# Nanobody substitutions against a cupin barrel protein

The target is a Cupin 2 conserved barrel domain-containing protein from Chloroflexota: MYDKASSELMIDNNDVRIMIWSFEANQSTGLHKHEYDYVVVPCKTGQLNIITENENMTSDLIIHQPYHRKKGVEHEVVNNGDSFMQFIEIEIKS

The starting binder is a nanobody (VHH): QVQLVESGGALVQPGGSLRLSCAASGFTFSIGVMRWYRQAPGKEREWVAGIGAFGQDIKYEDSVKGRFTISRDDARNTVYLQMNSLKPEDTAVYYCAKIVMRGYDYRYDYWGQGTQVTVSS

Backbone model:
Amino acid sequence: MYDKASSELMIDNNDVRIMIWSFEANQSTGLHKHEYDYVVVPCKTGQLNIITENENMTSDLIIHQPYHRKKGVEHEVVNNGDSFMQFIEIEIKS
Amino acid sequence: QVQLVESGGALVQPGGSLRLSCAASGFTFSIGVMRWYRQAPGKEREWVAGIGAFGQDIKYEDSVKGRFTISRDDARNTVYLQMNSLKPEDTAVYYCAKIVMRGYDYRYDYWGQGTQVTVSS
């Protein structure tokens, strides 16, 4: 199955939690549900797969092009590619 | 393998100063959250200070604010605790810690072996 992707906590205060996620090939966040709205800032251009109960979608990430998502999404993020992928995730606690 | 080695602990008189160092290896240092804790004899380990990625998000326990300064040198993989105006109640073994994340909410601290600070006349 998938190995666990790595994460590092960068900032965690009353307003935001910022983590960096790193994915070698065949690594996954595991299934998780977002408690807060969040912003993703890709650190590298490439692809990751977003797996939900009903779908397996390919997401194209473009370096330094951030995107915003609403809380409540439940999914797993997987690197099915053969190259390293990385993004910064900023959770907004308000 | 994460390794943290504290140094710089010594015997000093009240009002004196010390700088503690924590040499780190086995992980990407510049982006990790680092903390200092201390443990006095017969007491539980208590948090002293923390520093986030790139030297941001610096926090202090109330009793050390204005006296202690946490900093980091990412080129040398080292965290510092500058301790000024030392008091006898600062006597403790001081520990460097790295926050380890597994997923979003599973966290625990990885600890060094500690360095002894003794403040007495």
């Amino acid at each position: 199955m998938y190995d666990k992707a790595s994460s590092e906590l960068m900032i965690d205060n009353n307003d935001v939690r910022i983590m960096i996620w790193s994915f070698e090939a065949n690594q996954s966040t595991g299934l998780h549900k977002h408690e807060y709205d969040y912003v993703v800032v890709p650190c590298k251009t490439g692809q990751l797969n977003i797996i939900t109960e009903n779908e397996n979608m390919t997401s194209d990430l473009i370096i330094h092009q951030p995107y915003h998502r609403k809380k409540g999404v439940e999914h797993e993020v997987v690197n099915n590619g053969d190259s390293f992928m990385q993004f910064i995730e900023i959770e907004i606690k308000s | 393998q994460v390794q943290l080695v504290e140094s710089g602990g010594a015997l000093v008189q009240p009002g004196g100063s010390l700088r503690l160092s924590c040499a780190a290896s086995g992980f990407t240092f510049s982006i990790g959250v680092m903390r200092w804790y201390r443990q006095a004899p017969g007491k539980e380990r208590e948090w002293v200070a923390g520093i986030g990625a790139f030297g941001q998000d610096i926090k202090y326990e109330d009793s050390v604010k204005g006296r202690f300064t946490i900093s980091r040198d990412d080129a040398r993989n080292t965290v510092y605790l500058q301790m000024n105006s030392l008091k006898p109640e600062d006597t403790a073994v001081y520990y460097c810690a790295k926050i380890v994340m597994r997923g979003y909410d599973y966290r625990y601290d990885y600890w060094g072996q500690g360095t002894q600070v003794t403040v007495s006349s």

The site lies mostly on target strands. It takes in the stretch from S7 to N13, where hydrophobic L9, M10 and I11 sit between acidic E8 and D12, along with residues including R17, M19, W21, H32, H34, E89 and E91. Nanobody numbering is sequential and follows no antibody scheme.

Every structure here is predicted, and each effect comes from comparing modelled interfaces rather than from measurement. Each mutant is built on and judged against the parent, meaning the best design so far.

## CDR2 beside target M10 to D12

Problem: Binder A53 in CDR2 rests against target M10, and their backbones share a hydrogen bond. What does A53->H do?

Solution: It is computed to be unfavorable. The mutant has no reliable placement on the target, perhaps because an imidazole ring is too large where two backbones meet.

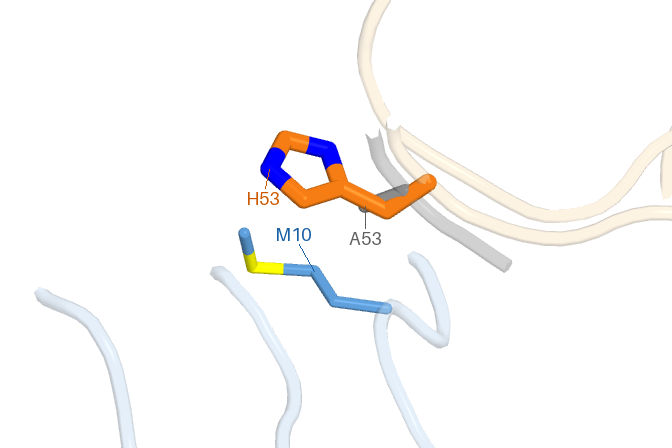
A53->H beside target M10, with the old side chain in gray, the new one in orange and target residues in blue. Each close-up shows one of several predicted models, with close polar atoms joined by dashes; the text counts only contacts that most of the models share.

Problem: Binder D57 in CDR2 touches target I11 and hydrogen bonds to the backbone of target D12. How does D57->N fare?

Solution: It comes out behind in the prediction, and its contacts are uncertain. Asparagine keeps roughly the same shape, so the charge or hydrogen bonding pattern of aspartate may matter.

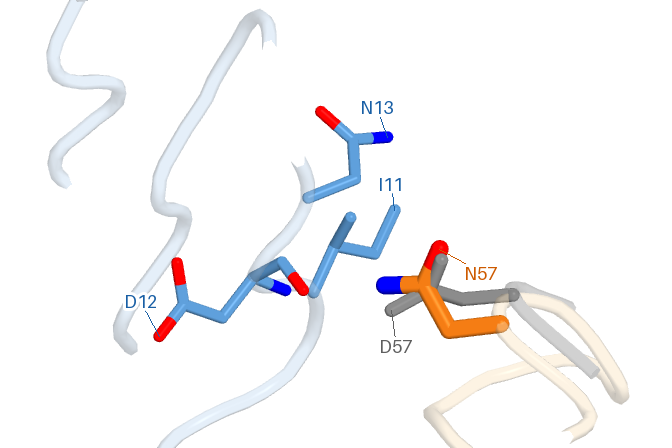
D57->N with target I11, D12 and N13.

## CDR3 and CDR2 along target S7 to M10

Problem: Binder G103 in CDR3 hydrogen bonds through its backbone to target S7. What follows from G103->N?

Solution: The substitution is computed to be unfavorable, and no dependable complex emerges. Glycine may allow a turn or a close approach that asparagine hinders.

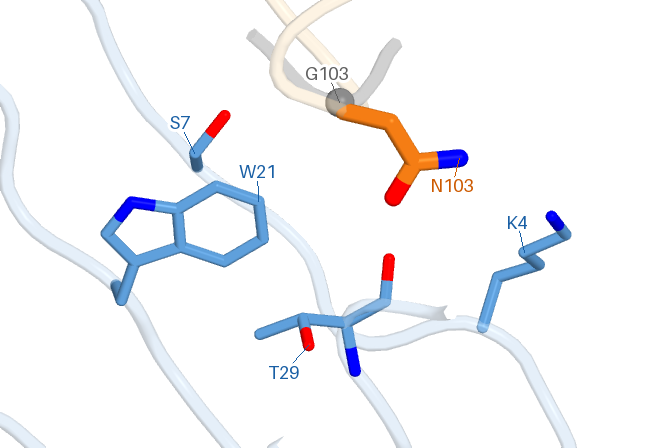
G103->N with target K4, S7, W21 and T29.

Problem: G103->T puts a branched side chain at the same contact with target S7. How does it compare with the parent?

Solution: It comes out behind, with its position on the target unresolved. Threonine restricts backbone angles, which fits a need for glycine's flexibility.

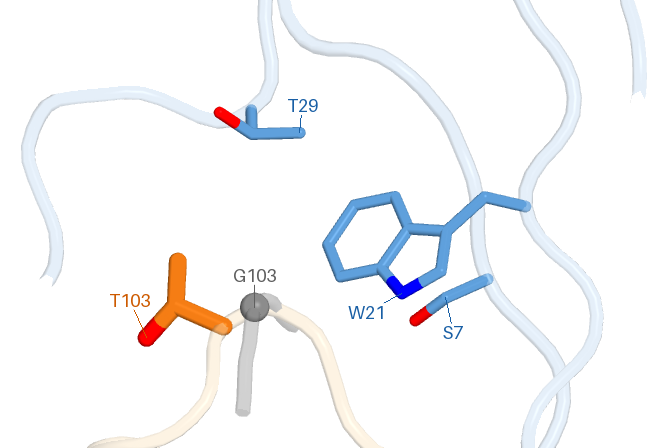
G103->T with target S7, W21 and T29.

Problem: A53->V enlarges the hydrophobic side chain lying against target M10. What is the effect?

Solution: The effect is computed to be unfavorable. The docking is too uncertain to read, but even modest branching may crowd the backbone pairing.

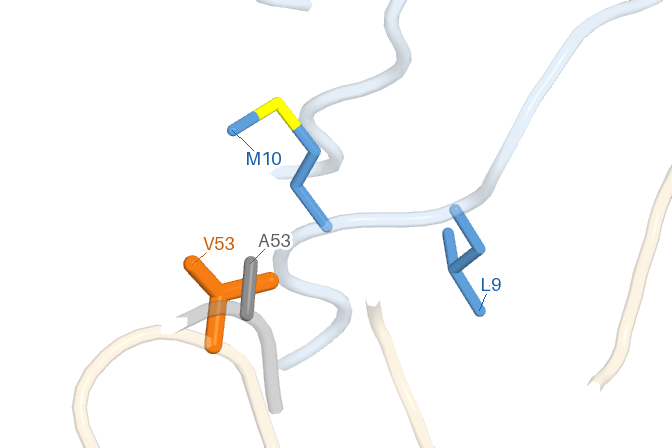
A53->V with target L9 and M10.

Problem: Binder K98 in CDR3 forms a salt bridge with target E8. What happens with K98->R?

Solution: The mutant falls behind in the prediction and yields no trustworthy contacts. Positive charge alone seems insufficient, and arginine's longer reach and broad tip may fit poorly.

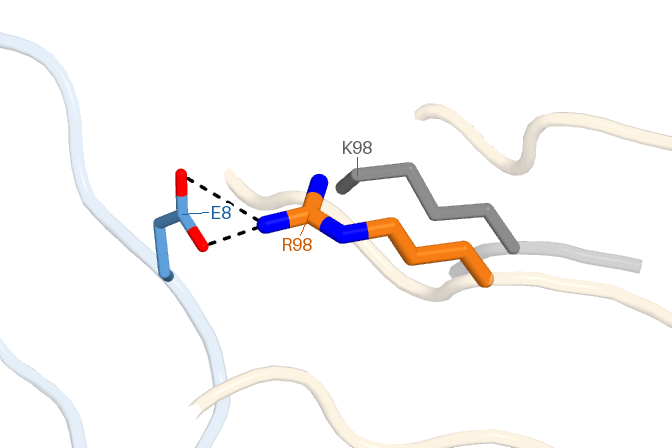
K98->R with target E8.

Problem: In CDR3, binder M101 lies against target L9 and M19, while binder G103 bonds to target S7. How does M101->S + G103->F fare?

Solution: The pair is computed to be unfavorable, leaving the binding geometry in doubt. Serine could forfeit hydrophobic contact and phenylalanine could crowd the loop, but their effects cannot be separated.

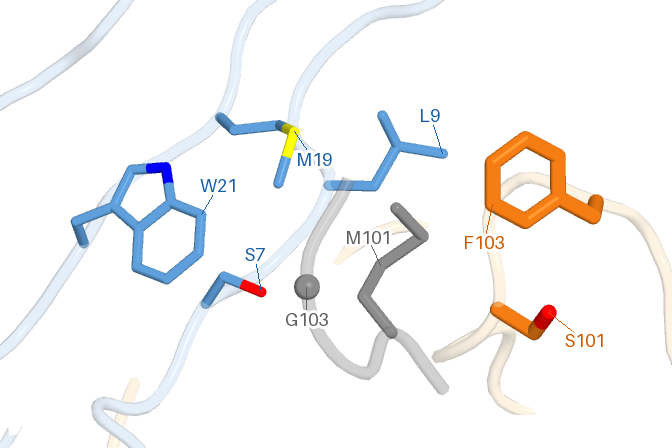
M101->S + G103->F laid onto the parent's pose, with target S7, L9, M19 and W21.

Problem: A53->M places a long, flexible side chain where alanine meets target M10. Where does it rank?

Solution: It comes out behind, without a settled placement. Aromatic, branched and flexible replacements all trail alanine, which suggests that space is the limit.

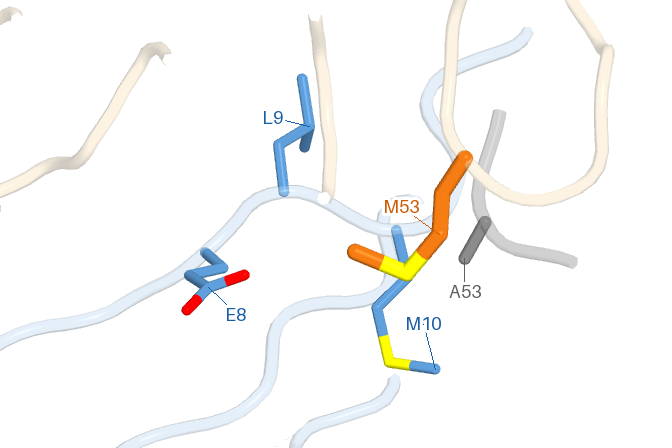
A53->M with target E8, L9 and M10.

## The CDR3 margin and CDR1

Problem: Binder D105 in CDR3 has no consistent contact with the target. What does D105->I do?

Solution: It is computed to be favorable and is carried into the parent. I105 also lacks a lasting partner, but neighboring binder Y104 gains contact with target M19. The benefit may be indirect, through a change in loop shape or the removal of a negative charge near an acidic site.

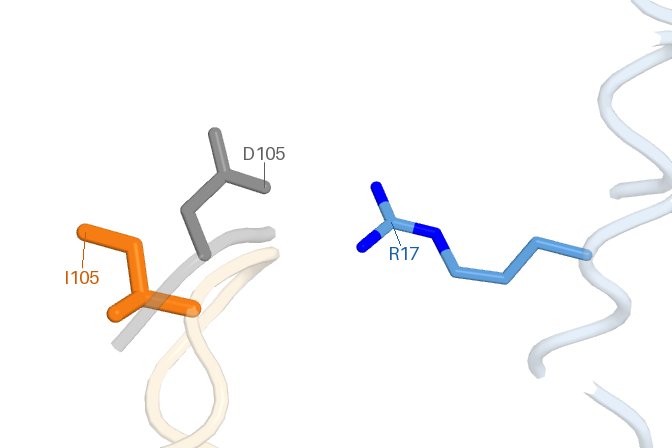
D105->I with target R17.

Problem: In CDR1, binder G32 grazes target E8 and L9. Binder V33 touches target L9 and M10 and pairs with the L9 backbone. What comes of G32->A + V33->I?

Solution: The mutant comes out ahead in the prediction and becomes the parent. A32 still only grazes its neighbors, while I33 extends to target I11 without showing the backbone bond. Relative to the previous parent, binder D57 gains contact with target N13, binder Y104 with target H34, and binder R107 makes a salt bridge to target D12.

Binder Q56 loses target I11, D57 loses its bond to the target D12 backbone, and Y104 loses target M19. Fuller hydrophobic coverage or a stiffer CDR1 could explain the gain, but neither substitution can take the credit alone.

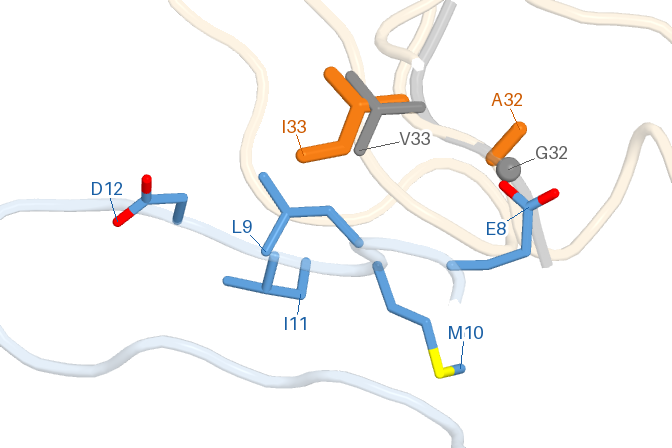
G32->A + V33->I with target E8 through D12.

## Polar contacts of CDR2 and CDR3

Problem: Binder D57 now touches target I11 and N13 and hydrogen bonds to N13. How does D57->V fare?

Solution: It is computed to be strongly unfavorable, with no credible docked arrangement. Valine's side chain cannot hydrogen bond, which probably suits target N13 poorly.

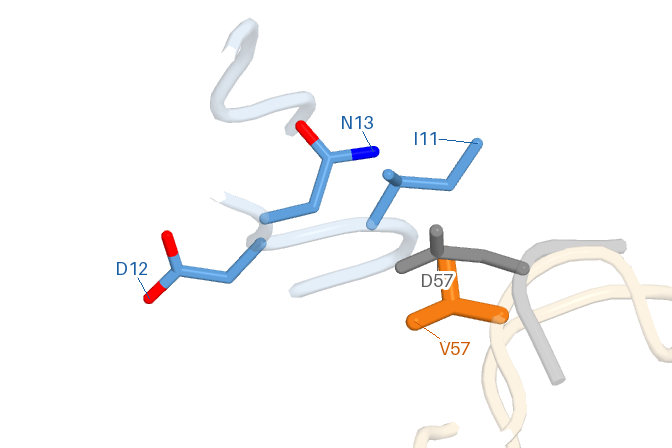
D57->V with target I11, D12 and N13.

Problem: What does D57->N do in this parent, where the aspartate meets target I11 and N13?

Solution: It comes out far behind, and its contacts cannot be assigned. An amide can still hydrogen bond, so this result in a second background suggests a need for the carboxylate itself.

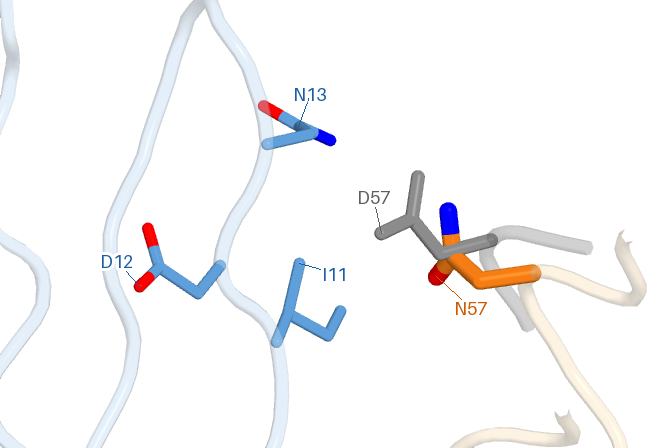
D57->N beside target I11, D12 and N13.

Problem: Binder Y104 in CDR3 nestles against target W21, H32, H34 and E89. It hydrogen bonds to target H34, E89 and E91, and through its backbone to target R17. With D57 contacting target I11 and N13, what is the effect of D57->L + Y104->W?

Solution: The pair is computed to be highly unfavorable, and the complex is poorly defined. Tryptophan lacks tyrosine's hydroxyl and may not fit this partly polar pocket. However, losing D57 is costly in the single mutants, so the share due to W104 is unknown.

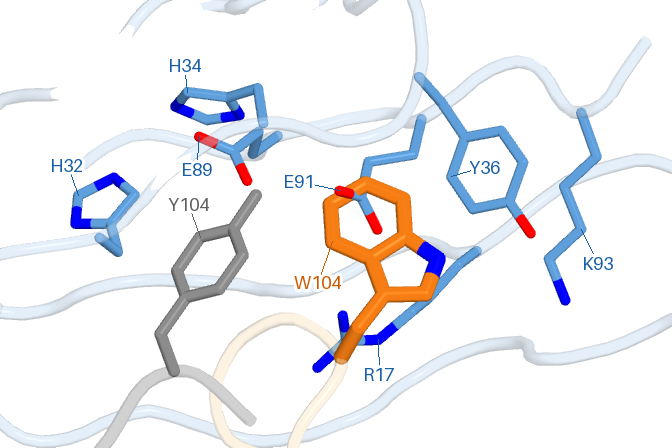
Y104->W laid onto the parent's pose, with target residues including R17, H32, H34, E89 and E91.

Problem: K98->E changes the charge of the binder residue paired with target E8. Where does this mutant land?

Solution: It lands far behind in the prediction, with no reliable binding geometry. Repulsion between two carboxylates plausibly replaces the salt bridge.

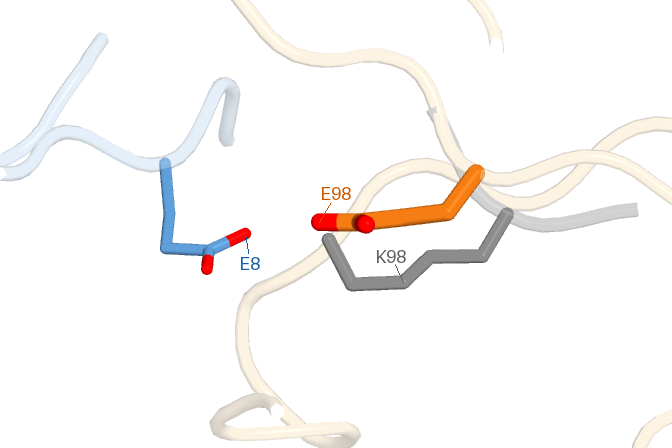
K98->E with target E8.

## CDR1 and CDR3 around target L9

Problem: Binder I33 covers target L9, M10 and I11. What happens with I33->A?

Solution: The mutant is computed to be about neutral, and the parent keeps I33. A33 gives up that packing but forms a backbone hydrogen bond with target L9. Binder A32 settles against target E8, and binder R107 loses its salt bridge to target D12. These changes may offset one another, so bulk at position 33 appears optional.

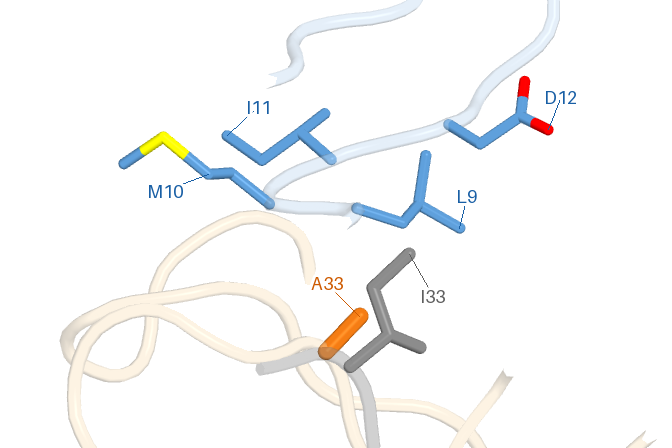
I33->A with target L9, M10, I11 and D12.

Problem: K98->P puts a ring in place of the lysine that pairs with target E8. What is the outcome?

Solution: It is computed to be strongly unfavorable. P98 has no persistent target contact, binder D57 loses its packing with target I11 and N13, and binder K59 loses its bond to the target D12 backbone. Binder Y104 gains target M19, and binder Y106 bonds to target D12 and R17. Those gains apparently cannot repay the missing salt bridge and CDR2 contacts.

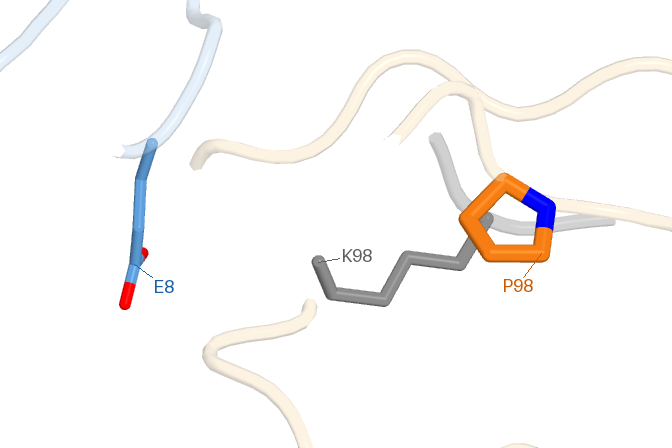
K98->P with target E8.

Problem: G103->E adds an acidic side chain where the binder backbone bonds to target S7. How does it compare?

Solution: It comes out behind in the prediction. The S7 bond disappears, and E103 only brushes target K4 and T29. Elsewhere, binder A32 meets target E8, binder M101 meets target R17, and binder Y104 bonds to target W21. As with the other replacements here, a side chain probably disturbs the close approach that glycine permits.

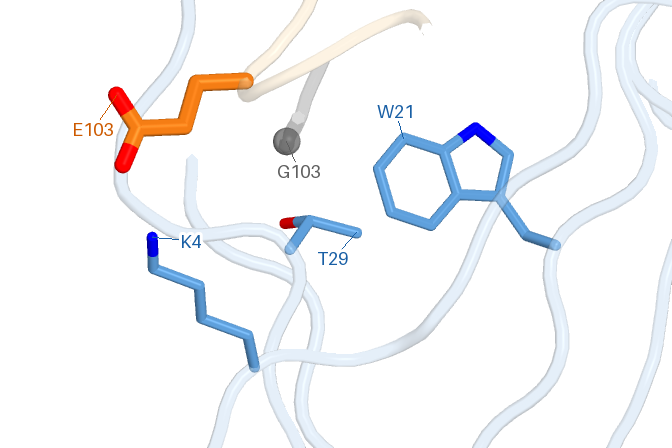
G103->E with target K4, W21 and T29.

Problem: Binder I99 in CDR3 rests against target L9. What does I99->P do?

Solution: It is computed to be favorable and is kept. P99 retains the L9 contact, binder A32 gains target E8 and binder Y104 gains target M19, while binder R107 loses its salt bridge to target D12. Proline may hold CDR3 in a suitable shape while still offering a nonpolar surface.

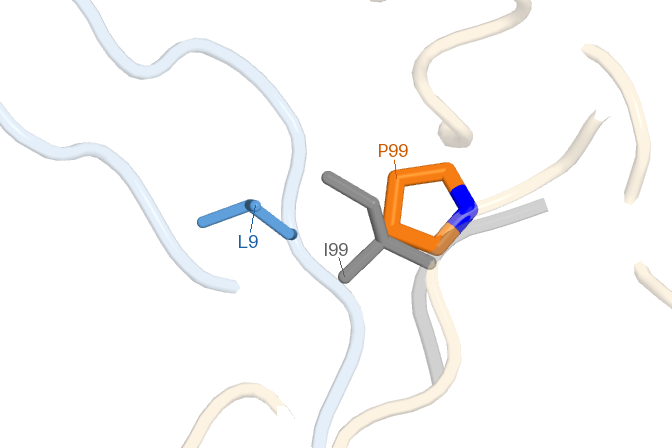
I99->P with target L9.

## The whole interface

The best design carries G32->A + V33->I + I99->P + D105->I. It comes out far ahead of the start in the prediction, and its interface is modelled with moderate confidence.

Its sequence is: QVQLVESGGALVQPGGSLRLSCAASGFTFSIAIMRWYRQAPGKEREWVAGIGAFGQDIKYEDSVKGRFTISRDDARNTVYLQMNSLKPEDTAVYYCAKPVMRGYIYRYDYWGQGTQVTVSS

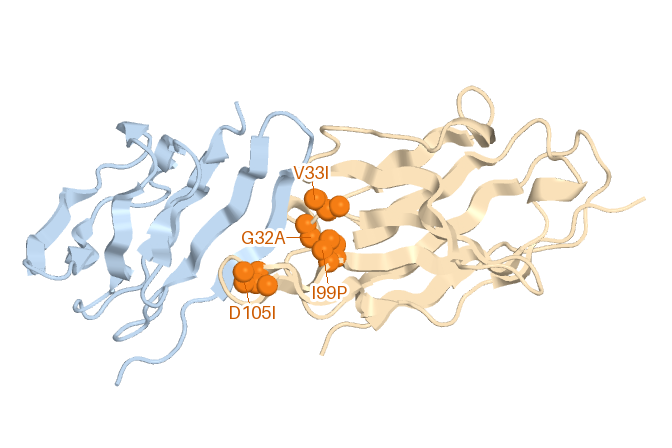
The final complex, with the target in pale blue, the binder in pale orange and side chains that differ from the start as orange spheres.

The predictions favor a binder that follows target S7 to N13 closely, with binder positions 33 and 53 pairing with the backbones of target L9 and M10. They favor a small alanine at 53, glycine at 103, lysine at 98 opposite target E8, and aspartate at 57 beside target I11 and N13.

Binder I31, I33, P99 and M101 supply nonpolar contact, although alanine does about as well at 33 when A32 is present. Binder Y104 offers a ring and a hydroxyl to the pocket around target W21, H32, H34 and E89. Keeping I31, M101 and Y104 rests on their modelled contacts, since no mutant tests them alone. Proline is preferred over isoleucine at 99, and isoleucine over aspartate at 105, possibly for their effects on loop shape.

The predictions argue against enlarging position 53, adding a side chain at 103, or replacing D57 or K98, even with relatives as close as asparagine and arginine.